User: How can an antibody grip a surface where exposed methionines, proline and valine lie among charged side chains and backbone groups needing hydrogen bonds? My target is the IPT/TIG domain of Niallia circulans cyclomaltodextrin glucanotransferase.

Target: PTIGHVGPMMAKPGVTITIDGRGFGSSKGTVYFGTTAVSGADITSWEDTQIKVKIPAVAGGNYNIKVANAAGTASNVYDNFE

Starting antibody Fv: VH: QVQLQESGPGLVKPSETLSLTCTVSGFSGKYYRDHWVRQAPGKGLEWLGVIKYTGFPLYNTPFTSRLTISVDTSKNQFSLKLSSVTAADTAVYYCARQTRNSFDHWGQGTLVTVSS VL: EIVLTQSPDFQSVTPKEKVTITCRASQSVEEFLHWYQQKPDQSPKLLIKHASTLVSGIPSRFSGSGSGTDFTLTINSLEAEDAATYYCQQTYEVPYTFGQGTKLEIK

A model of the two together, with the target as the first chain:
């Protein structure tokens, strides 16, 4: 899986953001905000090229975004999300 | 202070490839995404696509088969190639840098005319 | 794709009057809507970000409001230099989109 874009680029916890890319697979996997894993209901949609995820309750700051598909295969690290 | 400058040929023949480069200076952060936007004469703004070197480019849907956006971080440049152009591709082309959620920095724009 | 519809398309306005421009989104963009000013033969210039935050260096007569789907740009006391075309833009999700523009002229 590969992440191409994450937007909005700066958002508060609870806002649903979009991760656009390729190779995510059709089965829901895991999204990481730094080391904080998000799965289940906070992933509001999961498609091979697009994931929508609610920002988890984490402290303010810059986070690296990573995606692991249902098989556990990890994406590139997409930096500079706040 | 951040400056963006578009460069490339102003006249392109139909069916050929439009090629532009944006050179960025005066920016020291890594908190950005780079975009191409165009504006046909007398018309509104049309977003073409985005790139950041840590990801692959994303394109507006009508352009996915013809548009290539690339980056050269060693030169602080990003580029646009649009293949198989027609008169409908005549426009002012802008590069823009998104530093947060808005396009804070724009180039001056360069007119590209598609004409035989 | 999120469509942004501005109103009006064109307005001729007397100096010192209040001008209101609206932008309606086809679906919620939350606060991720921005306003740009474009004068003839110039690139767009960011005025308002995140619906209501005035960009440093922009005159205080400009203001923005709204969230979700309905947004407004207000110029409280129009100056001659404000003659331009104004665009809203959403950056909530790609493809990023602009409104069709609102052209302001001075009577």
């Amino acid at each position: 899986p590969t992440i191409g874009h994450v937007g909005p680029m700066m958002a508060k916890p609870g806002v649903t953001i979009t991760i656009d890319g390729r190779g995510f697979g059709s089965s829901k996997g895991t999204v990481y905000f730094g080391t904080t894993a998000v799965s289940g209901a906070d992933i509001t949609s999961w498609e091979d090229t697009q994931i929508k995820v609610k920002i988890p309750a984490v402290a303010g700051g810059n986070y690296n975004i990573k995606v692991a598909n249902a098989a556990g295969t990890a994406s590139n690290v997409y930096d500079n999300f706040e | 202070q951040v400056q963006l400058q578009e460069s490339g040929p102003g006249l392109v023949k139909p069916s050929e490839t439009l090629s532009l480069t944006c050179t960025v200076s005066g920016f020291s952060g890594k908190y950005y995404r780079d975009h191409w936007v165009r504006q046909a004469p007398g018309k509104g703004l049309e977003w073409l696509g985005v790139i950041k070197y840590t990801g692959f480019p994303l394109y507006n849907t009508p352009f996915t088969s013809r548009l290539t956006i690339s980056v050269d971080t060693s030169k602080n440049q990003f580029s646009l190639k649009l293949s198989s152009v027609t008169a409908a591709d005549t426009a002012v082309y802008y590069c823009a840098r998104q530093t947060r959620n808005s396009f804070d920095h724009w180039g001056q724009g360069t007119l590209v005319t598609v004409s035989s | 794709e999120i469509v942004l519809t501005q109103s009006p398309d064109f307005q001729s306005v007397t100096p010192k009057e209040k001008v209101t421009i609206t932008c309606r989104a086809s679906q919620s963009v939350e606060e991720f809507l921005h306003w740009y000013q474009q004068k003839p033969d110039q690139s767009p210039k960011l005025l308002i970000k995140h619906a209501s935050t005035l960009v440093s260096g922009i005159p205080s007569r400009f203001s923005g409001s709204g969230s979700g789907t309905d947004f407004t740009l207000t110029i409280n006391s129009l100056e001659a230099e404000d003659a331009a075309t104004y665009y809203c833009q959403q950056t909530y999700e790609v493809p990023y989109t602009f409104g069709q523009g609102t052209k302001l002229e001075i009577k």

Expert: It has to cover the greasy groups without burying polar ones unpaired. Every structure and outcome here is computed, and none is measured. Numbering runs sequentially along each chain, without an antibody scheme.

User: Light-chain E30 grazes target V15 and T16. Does E30Y send binding up, down, or leave it flat?

Expert: Slightly up, in the prediction, so it is kept. The tyrosine rests against target V15, and a ring probably suits that hydrophobic neighbor better than a carboxylate does.

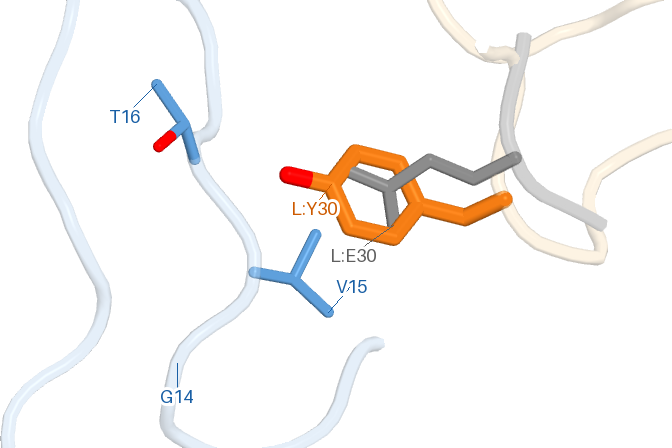
Light-chain E30Y near target V15 and T16, with the old side chain gray, the new one orange and target residues blue. These views use one predicted model apiece and draw its polar contacts as dashes; the text goes by what most predictions agree on, which may be fewer bonds.

User: Heavy-chain N101 hydrogen-bonds to the backbone of target M9 and M10 and leans on M10. Is N101M worse than the best design so far?

Expert: Yes, it is predicted to be slightly worse and is dropped. Methionine still touches target M10, but its side chain cannot donate hydrogen bonds and may be awkwardly large here.

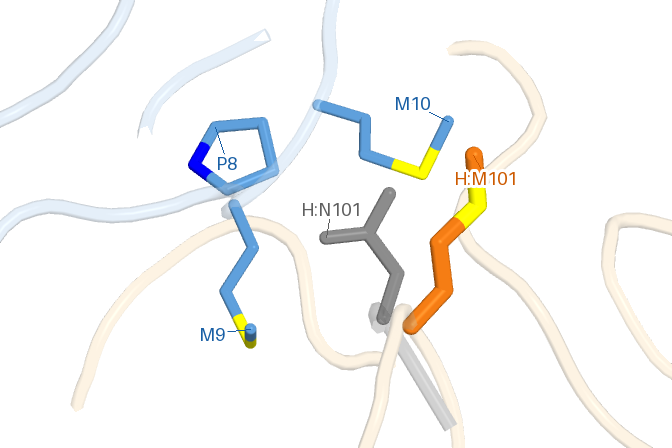
Heavy-chain N101M beside target P8, M9 and M10.

User: Were that same backbone-bonding asparagine replaced through heavy-chain N101S, how would the binder fare?

Expert: Likely on par, so asparagine stays. Serine makes no lasting target contact, which suggests those hydrogen bonds are dispensable in this design.

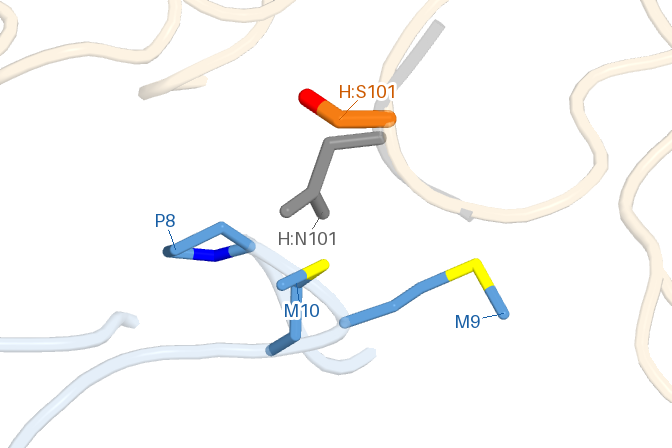
Heavy-chain N101S beside target P8, M9 and M10.

User: Heavy-chain K52 touches target Y78 and forms a salt bridge with D79, while heavy-chain T99 grazes target M9. Which way does K52L+T99G move binding?

Expert: Slightly upward, as modelled, and both carry forward. Leucine lies against target H5 and Y78, and glycine still skims M9. Nonpolar contact with the two rings may repay the lost salt bridge, though neither replacement is isolated.

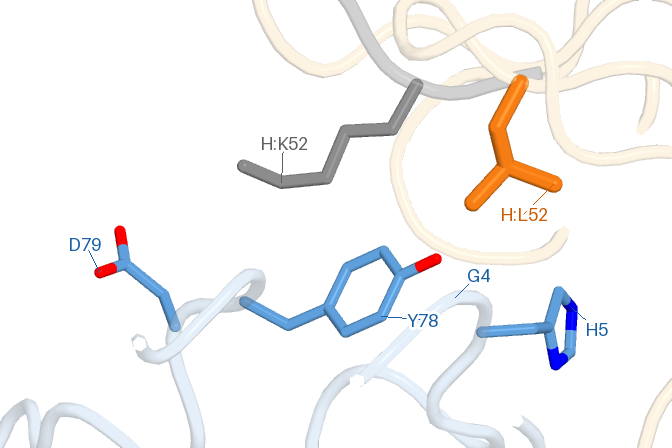
Heavy-chain K52L among target H5, Y78 and D79.

User: Heavy-chain L52 now meets target H5 and Y78, and heavy-chain R100 brushes target M9. Is L52K+R100K a help or a worry?

Expert: A worry: binding is predicted to worsen, so the pair is dropped. Heavy-chain K100 gains target M10 and a salt bridge to E82, but heavy-chain K52 touches only target Y78. Heavy-chain R33 also loses hydrogen bonds to target H5 and V6, so losses around H5 may outweigh the new charge pair.

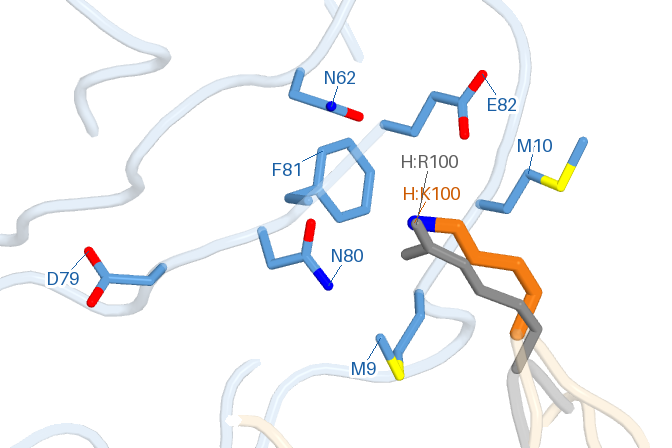
Heavy-chain R100K near target M9, M10 and E82.

User: Heavy-chain Y53 has no stable partner, and R100 still brushes target M9. Is binding lost with Y53W+R100F?

Expert: No, predicted binding is about the same, and neither is adopted. Tryptophan reaches target Y78 and N80, and phenylalanine covers M9. Heavy-chain R33 again gives up target H5 and V6, perhaps cancelling the gains.

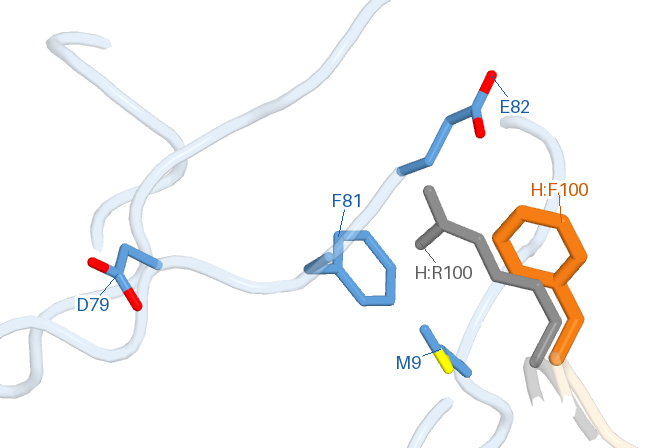
Heavy-chain R100F near target M9, F81 and E82.

User: Heavy-chain R33 hydrogen-bonds to target H5 and the V6 backbone and touches M9. Heavy-chain L52 meets target H5 and Y78. Up, down, or flat for R33H+L52V?

Expert: Slightly up, by prediction, and both are kept. Histidine retains target M9 and hydrogen-bonds to Y78, while valine retains H5. Heavy-chain F56 gains target D20, and heavy-chain Q98 gains target M9, so the shorter pair may let neighbors settle closer.

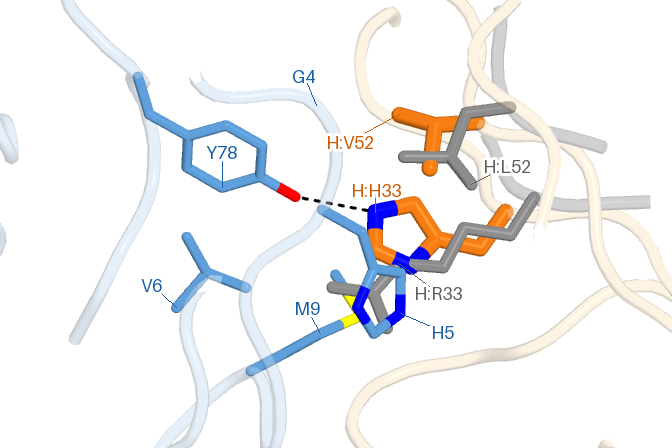
Heavy-chain R33H+L52V with target H5, V6, M9 and Y78.

User: Heavy-chain Y31 lies against target D79 and N80, and heavy-chain Q98 against target M9. Is the Y31S+Q98A variant worse?

Expert: No, it is computed to be equivalent, and the design stays unchanged. Serine hydrogen-bonds to target N80, while alanine lets go of M9, possibly an even trade.

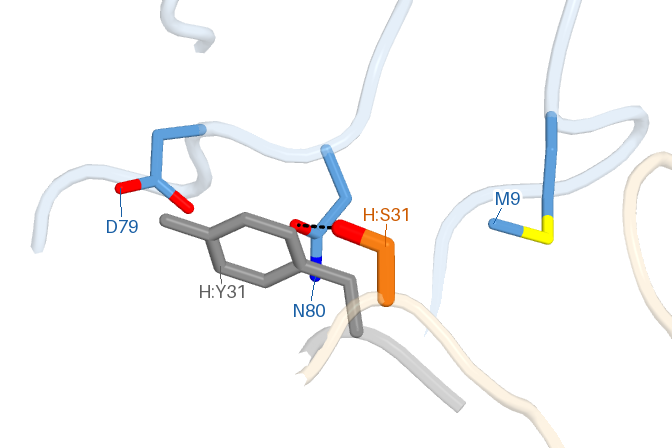
Heavy-chain Y31S with target D79 and N80.

User: Heavy-chain Y53 still lacks a steady target contact. How would a binder carrying Y53S fare?

Expert: Likely better, and it becomes the best design so far. Serine has no steady partner either. Light-chain H50 gains target M10 and heavy-chain Q98 loses target M9, but these contacts do not clearly explain the improvement.

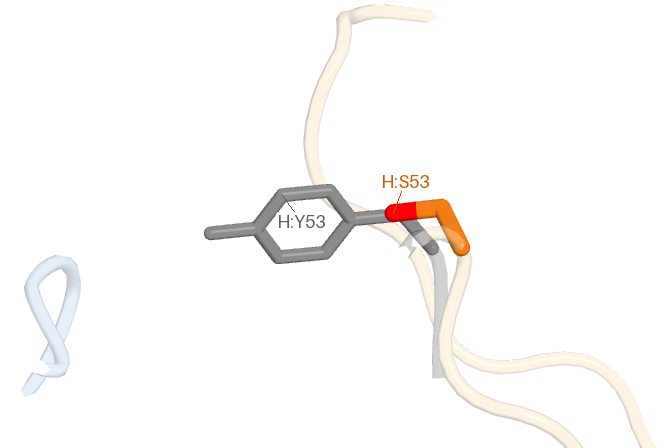
Heavy-chain Y53S, with no target residue close enough to draw.

User: Heavy-chain L58 touches target H5 and D20. Heavy-chain N101 touches target P8 and bonds to the M9 backbone. Which direction does binding take with L58F+N101S?

Expert: Steeply downward in the prediction, so both are discarded. Phenylalanine keeps only target D20, and serine loses its contacts. Since N101S alone was neutral earlier, suspicion falls on the phenylalanine or the combination, though the surrounding design has changed.

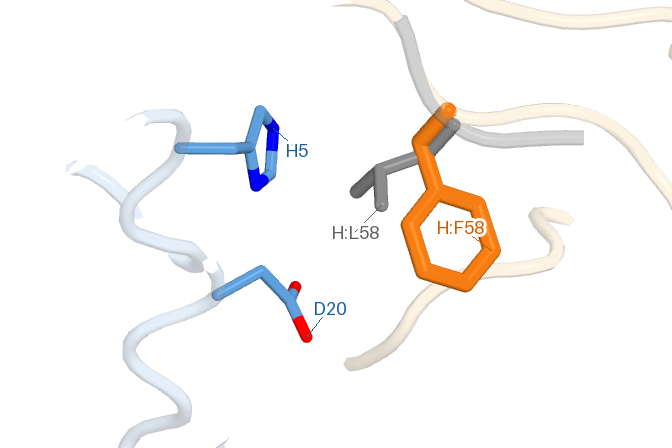
Heavy-chain L58F beside target H5 and D20.

User: Light-chain Y92 rests on target P8 and T16 and hydrogen-bonds to the T16 backbone. Should Y92T worry or encourage me?

Expert: Binding is predicted to worsen, so tyrosine stays. Threonine only skims target G7 and P8. Despite new hydrogen bonds elsewhere, the site seems to need tyrosine's reach, with a ring for the proline and a hydroxyl beyond it.

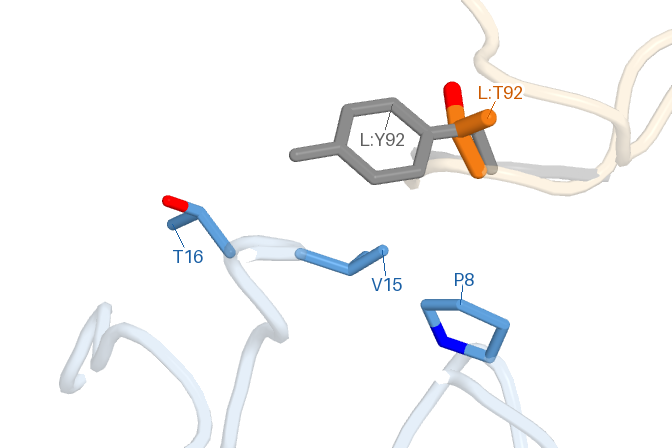
Light-chain Y92T near target P8, V15 and T16.

User: Light-chain Y30 sits against target V15. Is binding lost with Y30A?

Expert: A little, as modelled, so it is not kept. Alanine has no steady contact, and light-chain F32 loses target M10. Reduced hydrophobic cover may account for the dip.

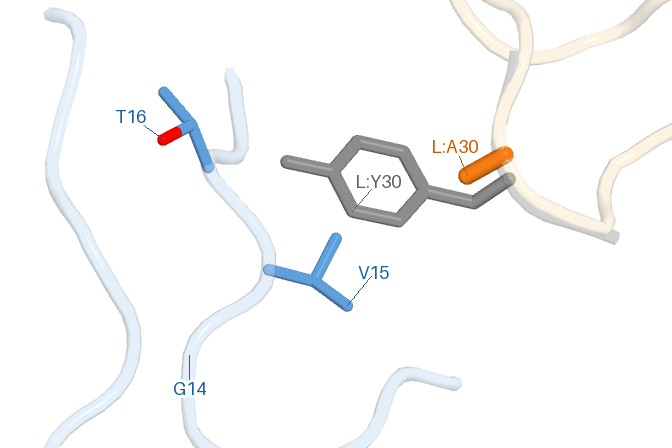
Light-chain Y30A near target G14, V15 and T16.

User: And light-chain Y30M, replacing the same ring on target V15: up, down, or flat?

Expert: Down, by prediction, so tyrosine remains. Methionine still touches target V15, and light-chain F32 again loses target M10. The contacts do not explain why this costs more than alanine.

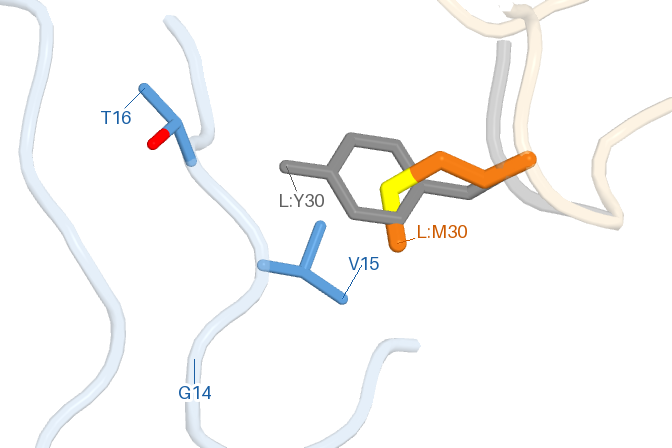
Light-chain Y30M near target G14, V15 and T16.

User: Heavy-chain Y31 now touches target Y78, while heavy-chain G99 has no steady partner. Is Y31N+G99T worse than the best design so far?

Expert: No, it is predicted to be better, and both carry forward. Asparagine meets target N80, and the restored threonine grazes M9. Heavy-chain H33 and Q98 gain target H5 and M9 respectively, although some contacts with P8 and M10 go. The pair may reseat the heavy-chain loops, but neither earns sole credit.

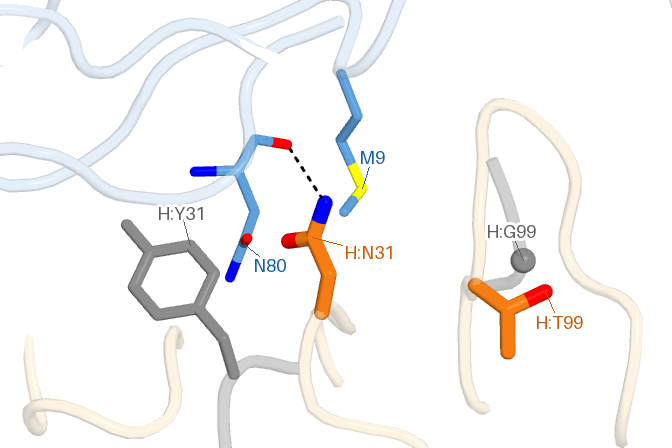
Heavy-chain Y31N+G99T near target M9 and N80, with the old binder laid onto the new pose.

User: Heavy-chain V52 presses on target H5. How would V52S fare?

Expert: Likely worse, so valine stays. Serine hydrogen-bonds to the target G4 backbone but leaves H5, as does heavy-chain F56, and heavy-chain R100 loses its salt bridge to target E82. A hydrogen bond seems a poor substitute for nonpolar contact here.

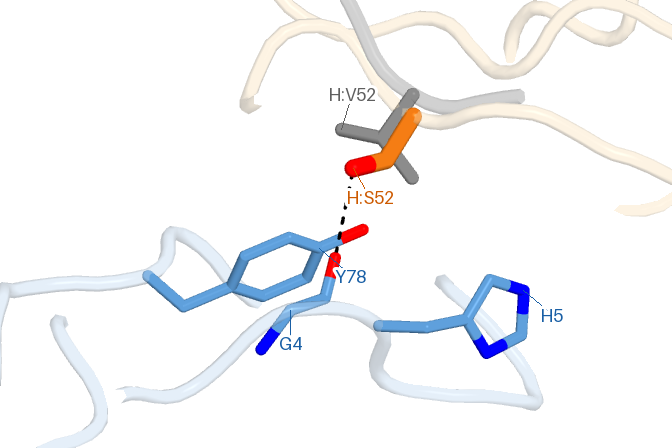
Heavy-chain V52S with target G4, H5 and Y78.

User: Light-chain Y30 still covers target V15. Which way does Y30G shift binding?

Expert: No clear shift is predicted, and tyrosine is retained. Glycine loses target V15, while heavy-chain N101 gains contact with target M10. The ring therefore looks inessential in this design.

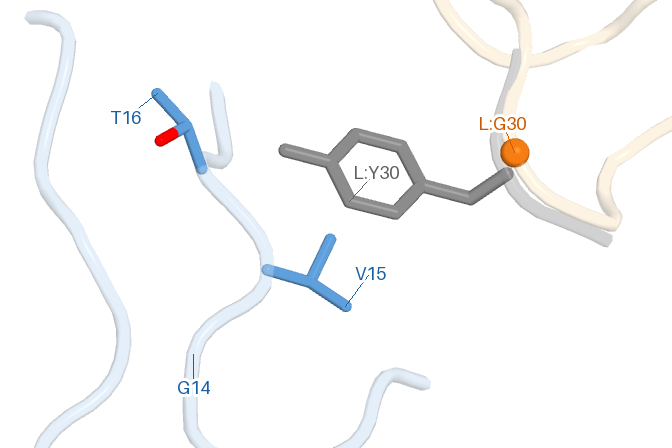
Light-chain Y30G near target G14, V15 and T16.

User: Heavy-chain V52 touches target H5, and heavy-chain R100 touches target M10 and pairs with E82. Is V52Y+R100K cause for hope or concern?

Expert: Concern: predicted binding is far worse, and the variant is dropped. Both new residues keep those partners, but heavy-chain F56 and L58 lose target H5. Tyrosine may crowd them away, though lysine could share the blame.

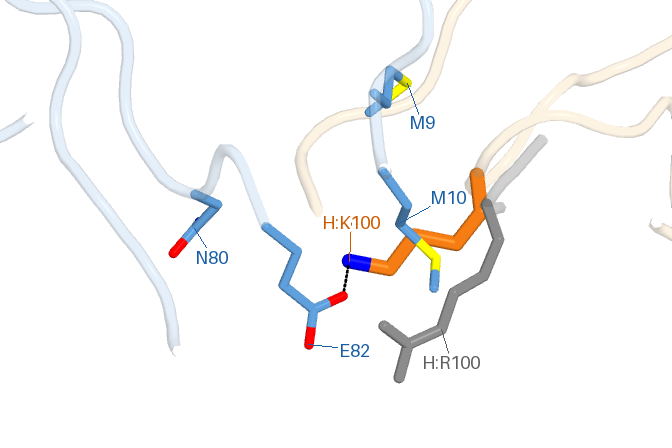
Heavy-chain R100K with target M9, M10, N80 and E82.

User: Heavy-chain N31 meets target N80, and heavy-chain V52 meets target H5. Is binding lost with N31Y+V52L?

Expert: Yes, it is expected to decline sharply, so neither is kept. Tyrosine adds target D79, including a backbone hydrogen bond, and leucine adds Y78. However, heavy-chain H33 trades target H5 and Y78 for N80. Both larger residues appeared in earlier leading designs, so their cost probably depends on their neighbors.

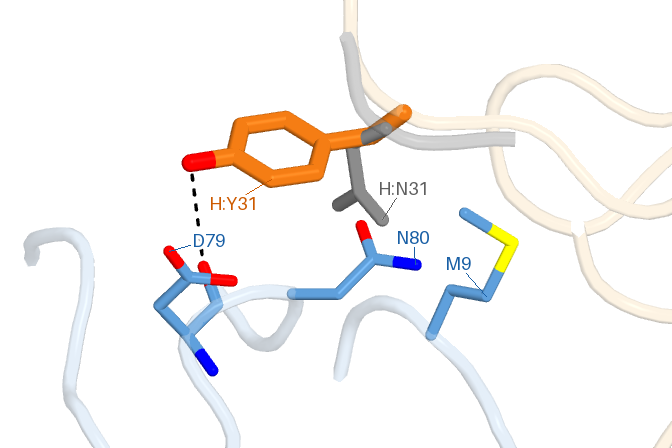
Heavy-chain N31Y near target M9, D79 and N80.

User: Heavy-chain Q98 touches target M9. Light-chain Y92 covers target P8 and T16 and bonds to the T16 backbone. Up, down, or flat for heavy-chain Q98W + light-chain Y92P?

Expert: Far down, by prediction, and both are discarded. The modelled complex is too uncertain to assign contacts. Proline removes a useful tyrosine and may distort its loop, while tryptophan may be too bulky.

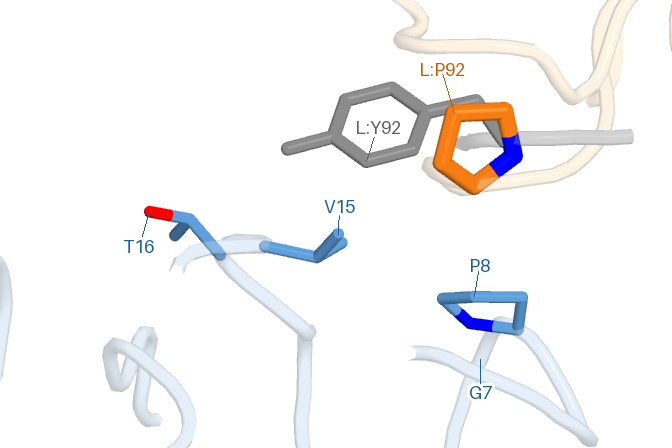
Light-chain Y92P with target G7, P8, V15 and T16.

User: Which design comes out best overall?

Expert: The one with light-chain E30Y and heavy-chain Y31N+R33H+K52V+Y53S. It is predicted to bind far better than the start, with moderate confidence in its interface.

Final design: VH: QVQLQESGPGLVKPSETLSLTCTVSGFSGKNYHDHWVRQAPGKGLEWLGVIVSTGFPLYNTPFTSRLTISVDTSKNQFSLKLSSVTAADTAVYYCARQTRNSFDHWGQGTLVTVSS VL: EIVLTQSPDFQSVTPKEKVTITCRASQSVYEFLHWYQQKPDQSPKLLIKHASTLVSGIPSRFSGSGSGTDFTLTINSLEAEDAATYYCQQTYEVPYTFGQGTKLEIK

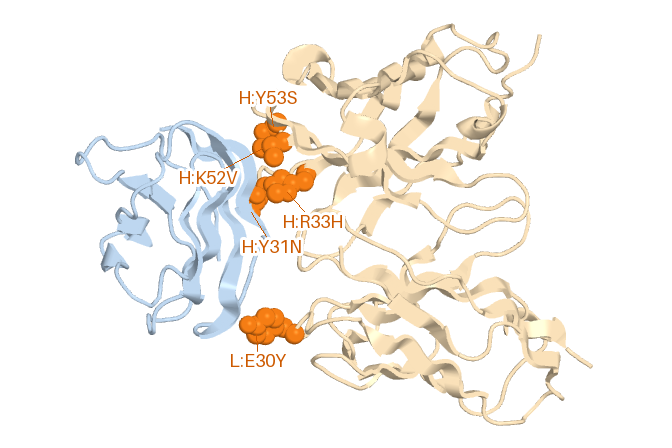
The whole final complex, with the target pale blue, the binder pale orange and side chains that differ from the start as orange spheres.

User: What does this target want from a binder?

Expert: The predictions favor a snug cluster around target H5, formed by heavy-chain H33, V52, F56 and L58, with a small hydrophobic side chain at 52 and the histidine bonding to target Y78. They favor serine over tyrosine at heavy-chain 53 and, less certainly, a compact polar residue at 31.

Light-chain 92 does best as tyrosine, spanning target P8 and the T16 backbone. Light-chain F32 and Y30 cover target V15, though the latter ring's benefit is small and depends on context. Heavy-chain Q98, R100 and N101 hold the target's M9 and M10 loop. Salt bridges join heavy-chain R100 to target E82 and light-chain E93 to target K52, but their individual worth is untested.

The predictions argue against serine at heavy-chain 52, methionine at light-chain 30 and shortening light-chain 92. Paired replacements also warn against extra bulk at heavy-chain 52 and 58, where it may disturb the contacts around target H5.